A protein surface built mostly from β-strands poses a chemical problem: nonpolar and polar groups lie close together, and a partner must cover the former without leaving the latter stripped of water and unpaired. Here the surface belonged to an MmpS family membrane protein from Streptomyces, possibly a single domain of it, and the partner was a 121-residue nanobody.

Target sequence: MTIHDPHRPGEGMVTFRVTGQGVDDLTYAVQAPGDSGSEEQVTRPELPWFVVTEARGVGAMPMLTLTLDGPDAYAECEILTDGAPAVRGTVHGPAATAVFMARAAAS

Starting nanobody: EVQLVESGGRLVRTGGSLRLSCAASGRTSSIKTMGWFRQAPGKEREVVAAISTDFLIAWHADFVKGRFTISRDNAKNTVYLQMNSLKPEDTAVYYCAAGESDVSGDDFDYWGQGTQVTVSS

In silico complex, binder last:
Amino acid sequence: MTIHDPHRPGEGMVTFRVTGQGVDDLTYAVQAPGDSGSEEQVTRPELPWFVVTEARGVGAMPMLTLTLDGPDAYAECEILTDGAPAVRGTVHGPAATAVFMARAAAS
Amino acid sequence: EVQLVESGGRLVRTGGSLRLSCAASGRTSSIKTMGWFRQAPGKEREVVAAISTDFLIAWHADFVKGRFTISRDNAKNTVYLQMNSLKPEDTAVYYCAAGESDVSGDDFDYWGQGTQVTVSS
Repeated sequence: MTIHDPHRPGEGMVTFRVTGQGVDDLTYAVQAPGDSGSEEQVTRPELPWFVVTEARGVGAMPMLTLTLDGPDAYAECEILTDGAPAVRGTVHGPAATAVFMARAAAS
Repeated sequence: EVQLVESGGRLVRTGGSLRLSCAASGRTSSIKTMGWFRQAPGKEREVVAAISTDFLIAWHADFVKGRFTISRDNAKNTVYLQMNSLKPEDTAVYYCAAGESDVSGDDFDYWGQGTQVTVSS
């Protein structure tokens, strides 16, 4: 469990949440136009997994990519922007890569 | 009822690129997922990629990782499969499919007629 709170909770913040089993790797980022961006990678995350991170710039688009491996692999991913659900979905293996993307929070 | 029409399949050389299109029509408001399957001669049909209709979730089978990308345009009723670095083993009939459930590799309700892709050595 990784938590970062440079602001008041739910404002300017993105939460990535992943549950399930058989997630071999995940990478997450919050990217905005003109931002070089950096991705954070977590190998074999312990599930349930989540992180709170800062939205940077106007039009930032949260994104999480995960790799499933195993006969019973599946994952549910939720992205919250400013405390509100922006995307939620479930994907299944046995071998797949899934990308979850959210629109930046609107004012 | 939903109708799906694929286009874009043709003969290309190894290493080439091709973009397939699938147009959806009819009662499309119930569709949550669209995707691409393929079937080569003598093989079972297999899922290639899928995408949610709101563009927020995309799924790609491991065997096409980095080479094929599913997308949707702003028109919202058309999905594409961009196919790069084509290999002879990508030769197959490619089918567009649509489903009413969440993005998944295996649960689609509607199917197109297919478009032939042939990759020559």

Every structure and binding outcome described here was predicted by computation, not measured. Residues are numbered sequentially along each chain, without an antibody numbering scheme. Each design was made from, and compared with, the best one so far, called the working design.

## Design 1: L56P

The CDR2 replacement L56P was predicted to be damaging. Neither this design nor the starting nanobody could be placed reliably on the target, so contacts offered no explanation. Proline restricts the backbone and removes its amide hydrogen, either of which may have mattered.

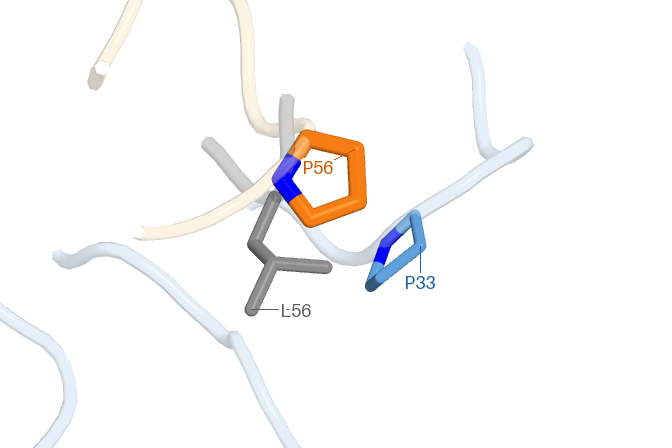
L56P near target Pro33, with the old binder laid onto the new pose, the old side chain in gray, the new one in orange and the target in blue. Only one of the repeated predictions is pictured each time, with dashes for its possible hydrogen bonds; the text follows the consensus of the predictions, so the two can differ.

## Design 2: D54E/L56Y

D54E/L56Y came out behind the starting nanobody in the prediction. It lengthened an acidic side chain and introduced a phenol into CDR2. The binding arrangement remained uncertain, and neither replacement could be blamed individually.

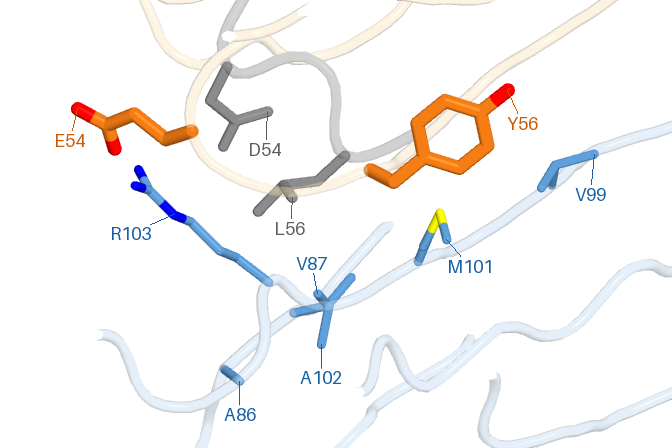
D54E/L56Y with target Ala86, Val87, Val99, Met101, Ala102 and Arg103.

## Design 3: S104H

With S104H in CDR3, computed binding went down. An imidazole ring needs more room than a hydroxyl, but without a dependable model of either complex, crowding was only a conjecture.

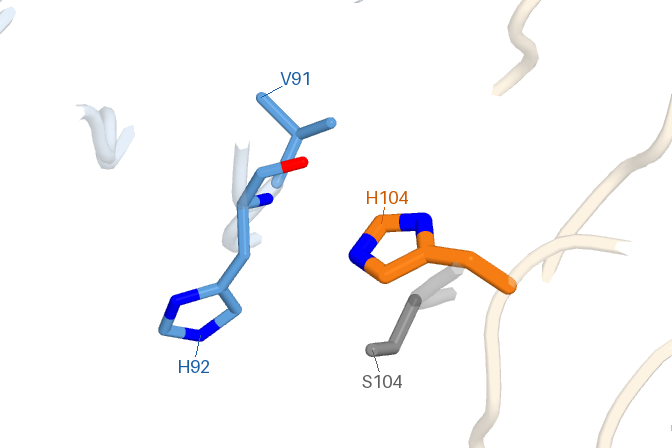
S104H with target Val91 and His92.

## Design 4: I57V

The I57V design was predicted to bind worse. This CDR2 side chain kept its β-branch and lost a carbon, perhaps giving up useful nonpolar surface, although no contacts could be assigned with confidence. The starting nanobody remained the working design.

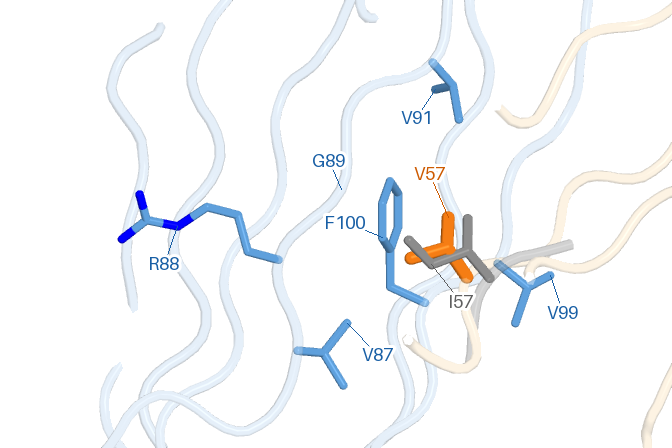
I57V with target residues including Val87, Val91, Val99 and Phe100.

## Design 5: A58M

A58M in CDR2 was predicted to be advantageous. The nanobody now took a well-defined position, with the backbone of its Met58 hydrogen-bonded to that of target Val99. Alanine has the same backbone groups, so the benefit was presumably indirect, perhaps reflecting methionine's greater readiness to adopt an extended conformation. A58M was carried forward.

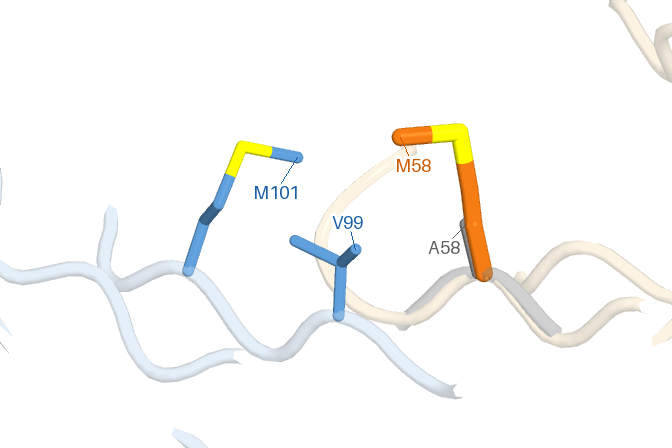
A58M with target Val99 and Met101.

## Design 6: S101G

Predicted binding was stronger with S101G, which joined the working design. Neither serine nor glycine at this CDR3 position touched the target consistently, so contacts did not explain the gain. Glycine may have let the loop bend more favorably.

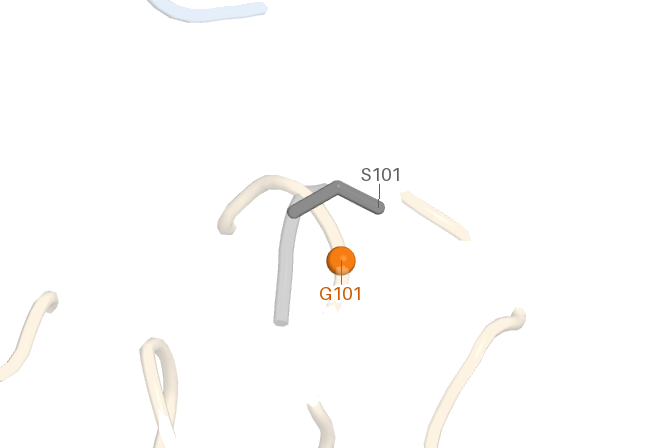
S101G, with no target residue near enough to be drawn.

## Design 7: I57L

I57L was predicted to be severely damaging. Binder Ile57 had rested against target Val87 and Phe100, whereas with leucine the complex could no longer be modelled reliably. The two side chains are isomers, which pointed to shape as the cause. Together with the earlier valine result, this suggested that the position needed both the β-branch and the full length of isoleucine.

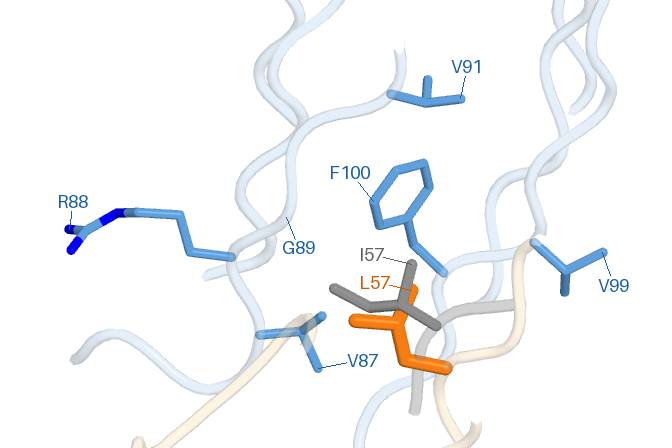
I57L with target residues including Val87, Val91, Val99 and Phe100.

## Design 8: S104G

Computed binding went up with S104G, and the replacement was kept. Binder Ser104 had lain against target Val91 and His92, while glycine only grazed His92. Its neighbors, however, gained hydrogen bonds: binder Asp102 to target His92, and the backbone of binder Val103 to that of target Thr90. Removing the side chain probably let CDR3 settle along the strand, a reading consistent with the poorer prediction for histidine here.

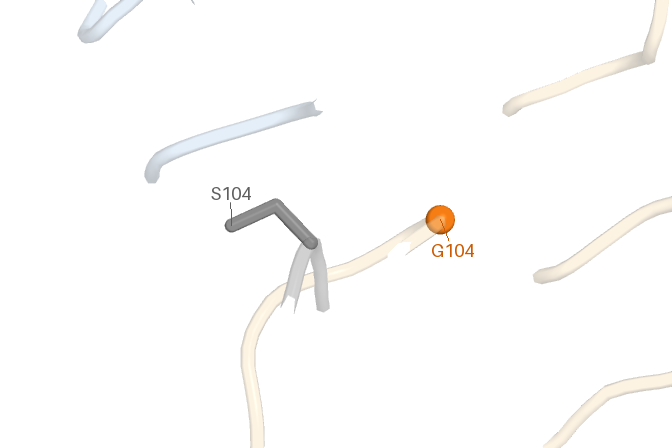
S104G, with the old binder laid onto the new pose and no target residue near enough to be drawn.

## Design 9: L56F/V103L

L56F/V103L came out ahead in the prediction and became the working design. Binder Leu56 had touched target Val87, Met101 and Arg103. Phe56 kept only the contact with Met101, including their backbone hydrogen bond, while neighboring Phe55 came to lie across target Ala86, Val87 and Arg88.

In CDR3, Leu103 gave up valine's contact with target Val91, preserved the backbone bond to Thr90 and added one to His92. Because both loops changed together, this comparison alone could not apportion the credit.

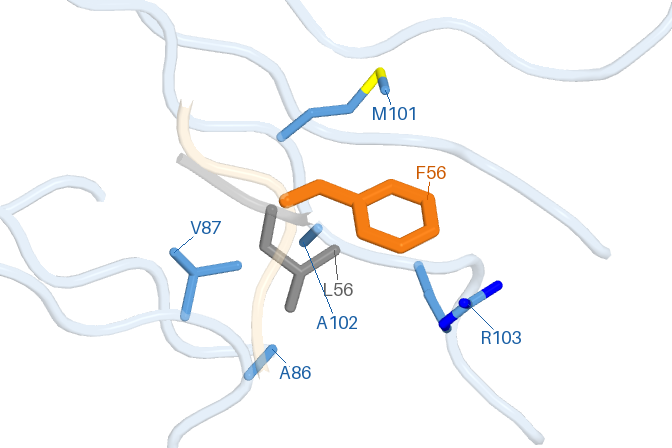
L56F with target Ala86, Val87, Met101, Ala102 and Arg103.

## Design 10: L103F

Predicted binding was much weaker with L103F. Binder Phe103 touched target Val91 and retained the backbone bond to Thr90, but lost the one to His92. Elsewhere, binder Phe55 withdrew from target Ala86 and Arg88, and binder Asp102 from target Thr90. The ring may have shifted the nanobody's seating enough to disturb both loops.

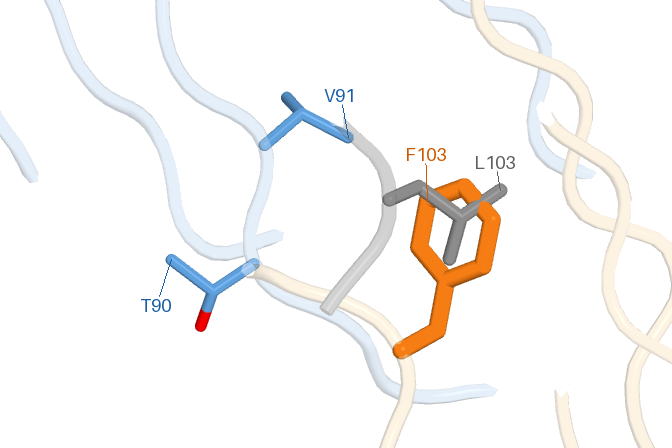
L103F with target Thr90 and Val91, the old binder laid onto the new pose.

## Design 11: I31V/F55E

I31V/F55E was predicted to be tolerated, leaving the working design unchanged. Position 31 in CDR1 had no persistent target contact in either form. Binder Glu55 still touched target Val87 and exchanged the ring's packing against Ala86 and Arg88 for a hydrogen bond to the Arg88 backbone. The polar interaction plausibly offset the lost packing.

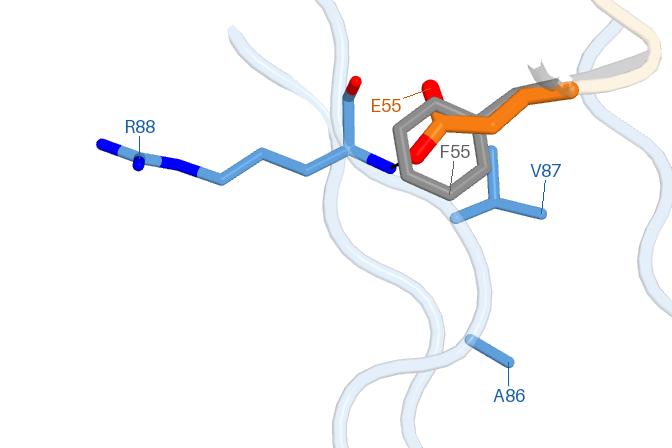
F55E with target Ala86, Val87 and Arg88.

## Design 12: F55Q/D102Q

F55Q/D102Q came out about level in the prediction and was not adopted. Like glutamate, binder Gln55 touched target Val87 and hydrogen-bonded to the Arg88 backbone. Binder Gln102 reproduced aspartate's contacts with target Thr90 and His92, including the hydrogen bond to His92, although binder Leu103 lost its backbone bond to Thr90. A negative charge at binder position 102 therefore appeared dispensable.

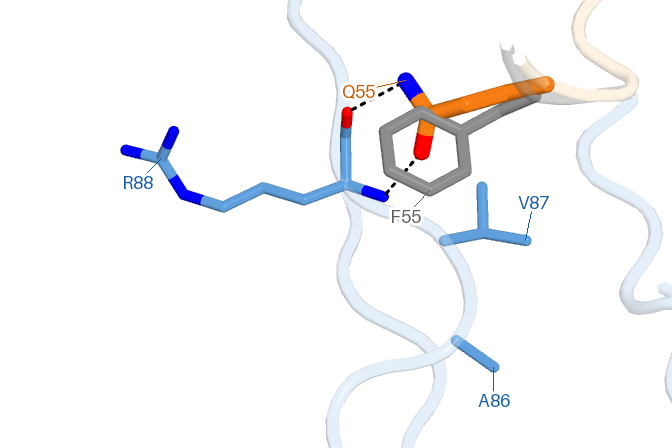
F55Q with target Ala86, Val87 and Arg88.

## Design 13: F56I

With F56I, computed binding went down sharply. Binder Ile56 kept the backbone bond to target Met101 but no longer packed against that residue, and binder Phe55 lost its hold on target Ala86, Val87 and Arg88. A branch so close to the backbone may have been hard to accommodate here.

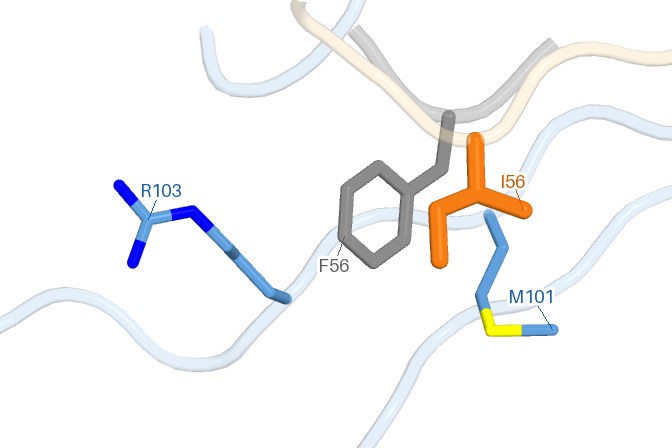
F56I with target Met101 and Arg103.

## Design 14: F56L

The reversion F56L left predicted binding about the same, and Phe56 stayed. Leucine maintained the backbone bond to target Met101 and touched Val87, Met101 and Arg103. Binder Phe55 again lost its contacts, so that loss alone could not explain the isoleucine result; leucine's broader packing may have compensated.

This design differed from design 8 only by V103L yet matched design 9, suggesting that V103L had supplied most of their difference.

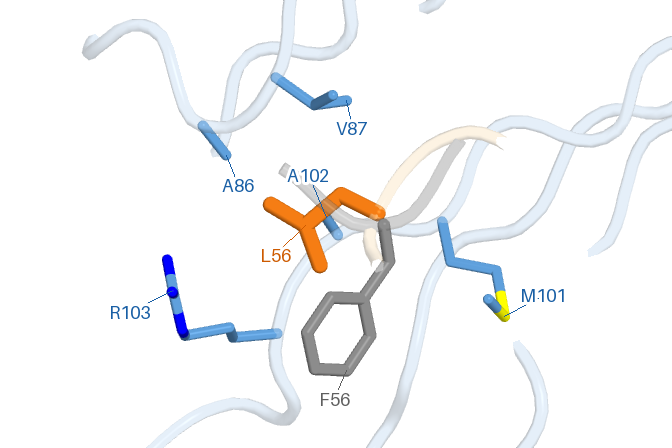
F56L with target Ala86, Val87, Met101, Ala102 and Arg103.

## Design 15: L103Y

L103Y was predicted to be tolerated but brought no gain, so leucine was retained. Binder Tyr103 kept the backbone bonds to target Thr90 and His92 and touched Val91, while binder Phe55 lost contact with target Arg88. Aromatic bulk alone thus could not account for the phenylalanine result. Keeping the His92 bond may have been the distinction, though the contacts did not reveal why an added hydroxyl would permit it.

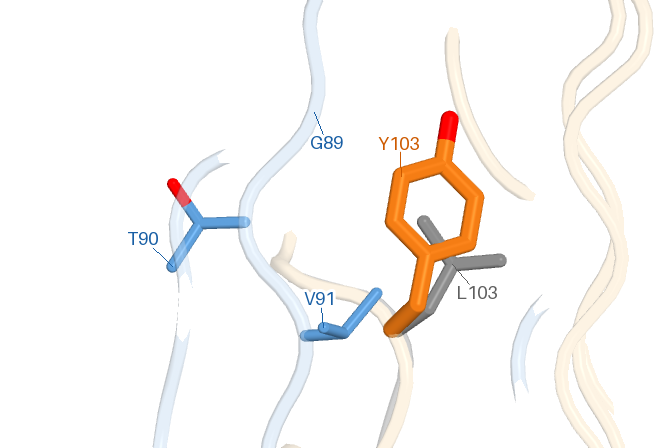
L103Y with target Gly89, Thr90 and Val91.

## Design 16: F56V

The F56V design was predicted to bind worse. Binder Val56 touched target Val87 and Arg103 and kept the backbone bond to Met101, while binder Phe55 lost its packing. Like isoleucine, valine is β-branched and failed to pack against target Met101, a plausible shared cause. Its other contacts may have made the penalty milder.

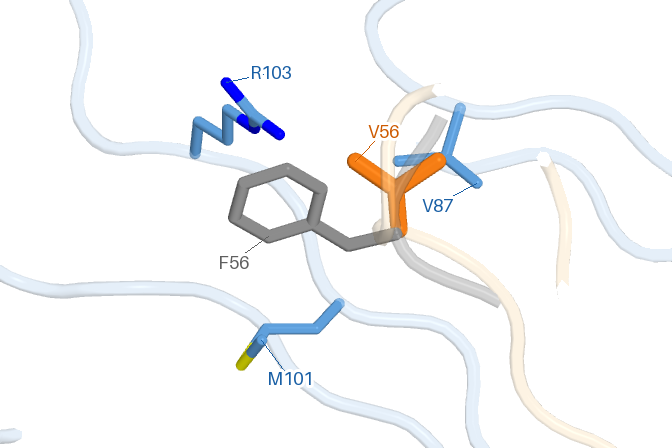
F56V with target Val87, Met101 and Arg103.

## What the target asked of a binder

The best design overall was design 9, which carried L56F/A58M/S101G/V103L/S104G. It was predicted to bind far better than the starting nanobody, with a confidently modelled interface.

Its sequence: EVQLVESGGRLVRTGGSLRLSCAASGRTSSIKTMGWFRQAPGKEREVVAAISTDFFIMWHADFVKGRFTISRDNAKNTVYLQMNSLKPEDTAVYYCAAGEGDLGGDDFDYWGQGTQVTVSS

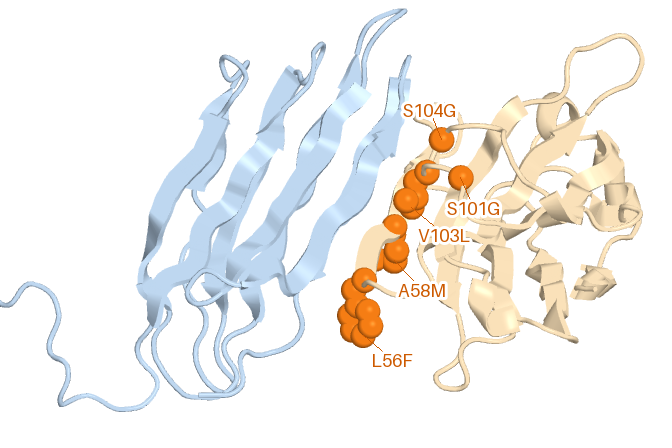
The whole final complex, with the target in pale blue, the binder in pale orange and the side chains that differ from the start as orange spheres.

The predictions favored a binder that paired its backbone with the target's strands. Binder Phe56, Met58, His60 and Asp62, running from CDR2 into the framework, bonded in this way to target Met101, Val99, Thr97 and Ala95, respectively, while Leu103 in CDR3 paired with target Thr90 and His92. Binder Trp59 lay against target Val91, His92 and Ala96, and binder Asp62 and Lys65 hydrogen-bonded to target Thr97, though these positions were never varied. Also untested was a possible repulsion between binder Arg72 and target Arg103.

In CDR2, the predictions favored phenylalanine or leucine at position 56 to cover target Met101, isoleucine at 57 against target Val87 and Phe100, and methionine at 58 against target Val99. Binder position 55 accepted either an aromatic ring or a polar side chain able to reach the target backbone. In CDR3, they favored glycine at 101 and 104, a hydrogen-bonding side chain at 102, and leucine or tyrosine at 103.

The choices they disfavored were proline or β-branched residues at binder position 56, leucine or valine at 57, phenylalanine at 103, histidine at 104 and the pair D54E/L56Y. Similar hydrophobicity was a poor guide on this surface: at adjacent positions 56 and 57, the predicted preference between leucine and isoleucine was reversed.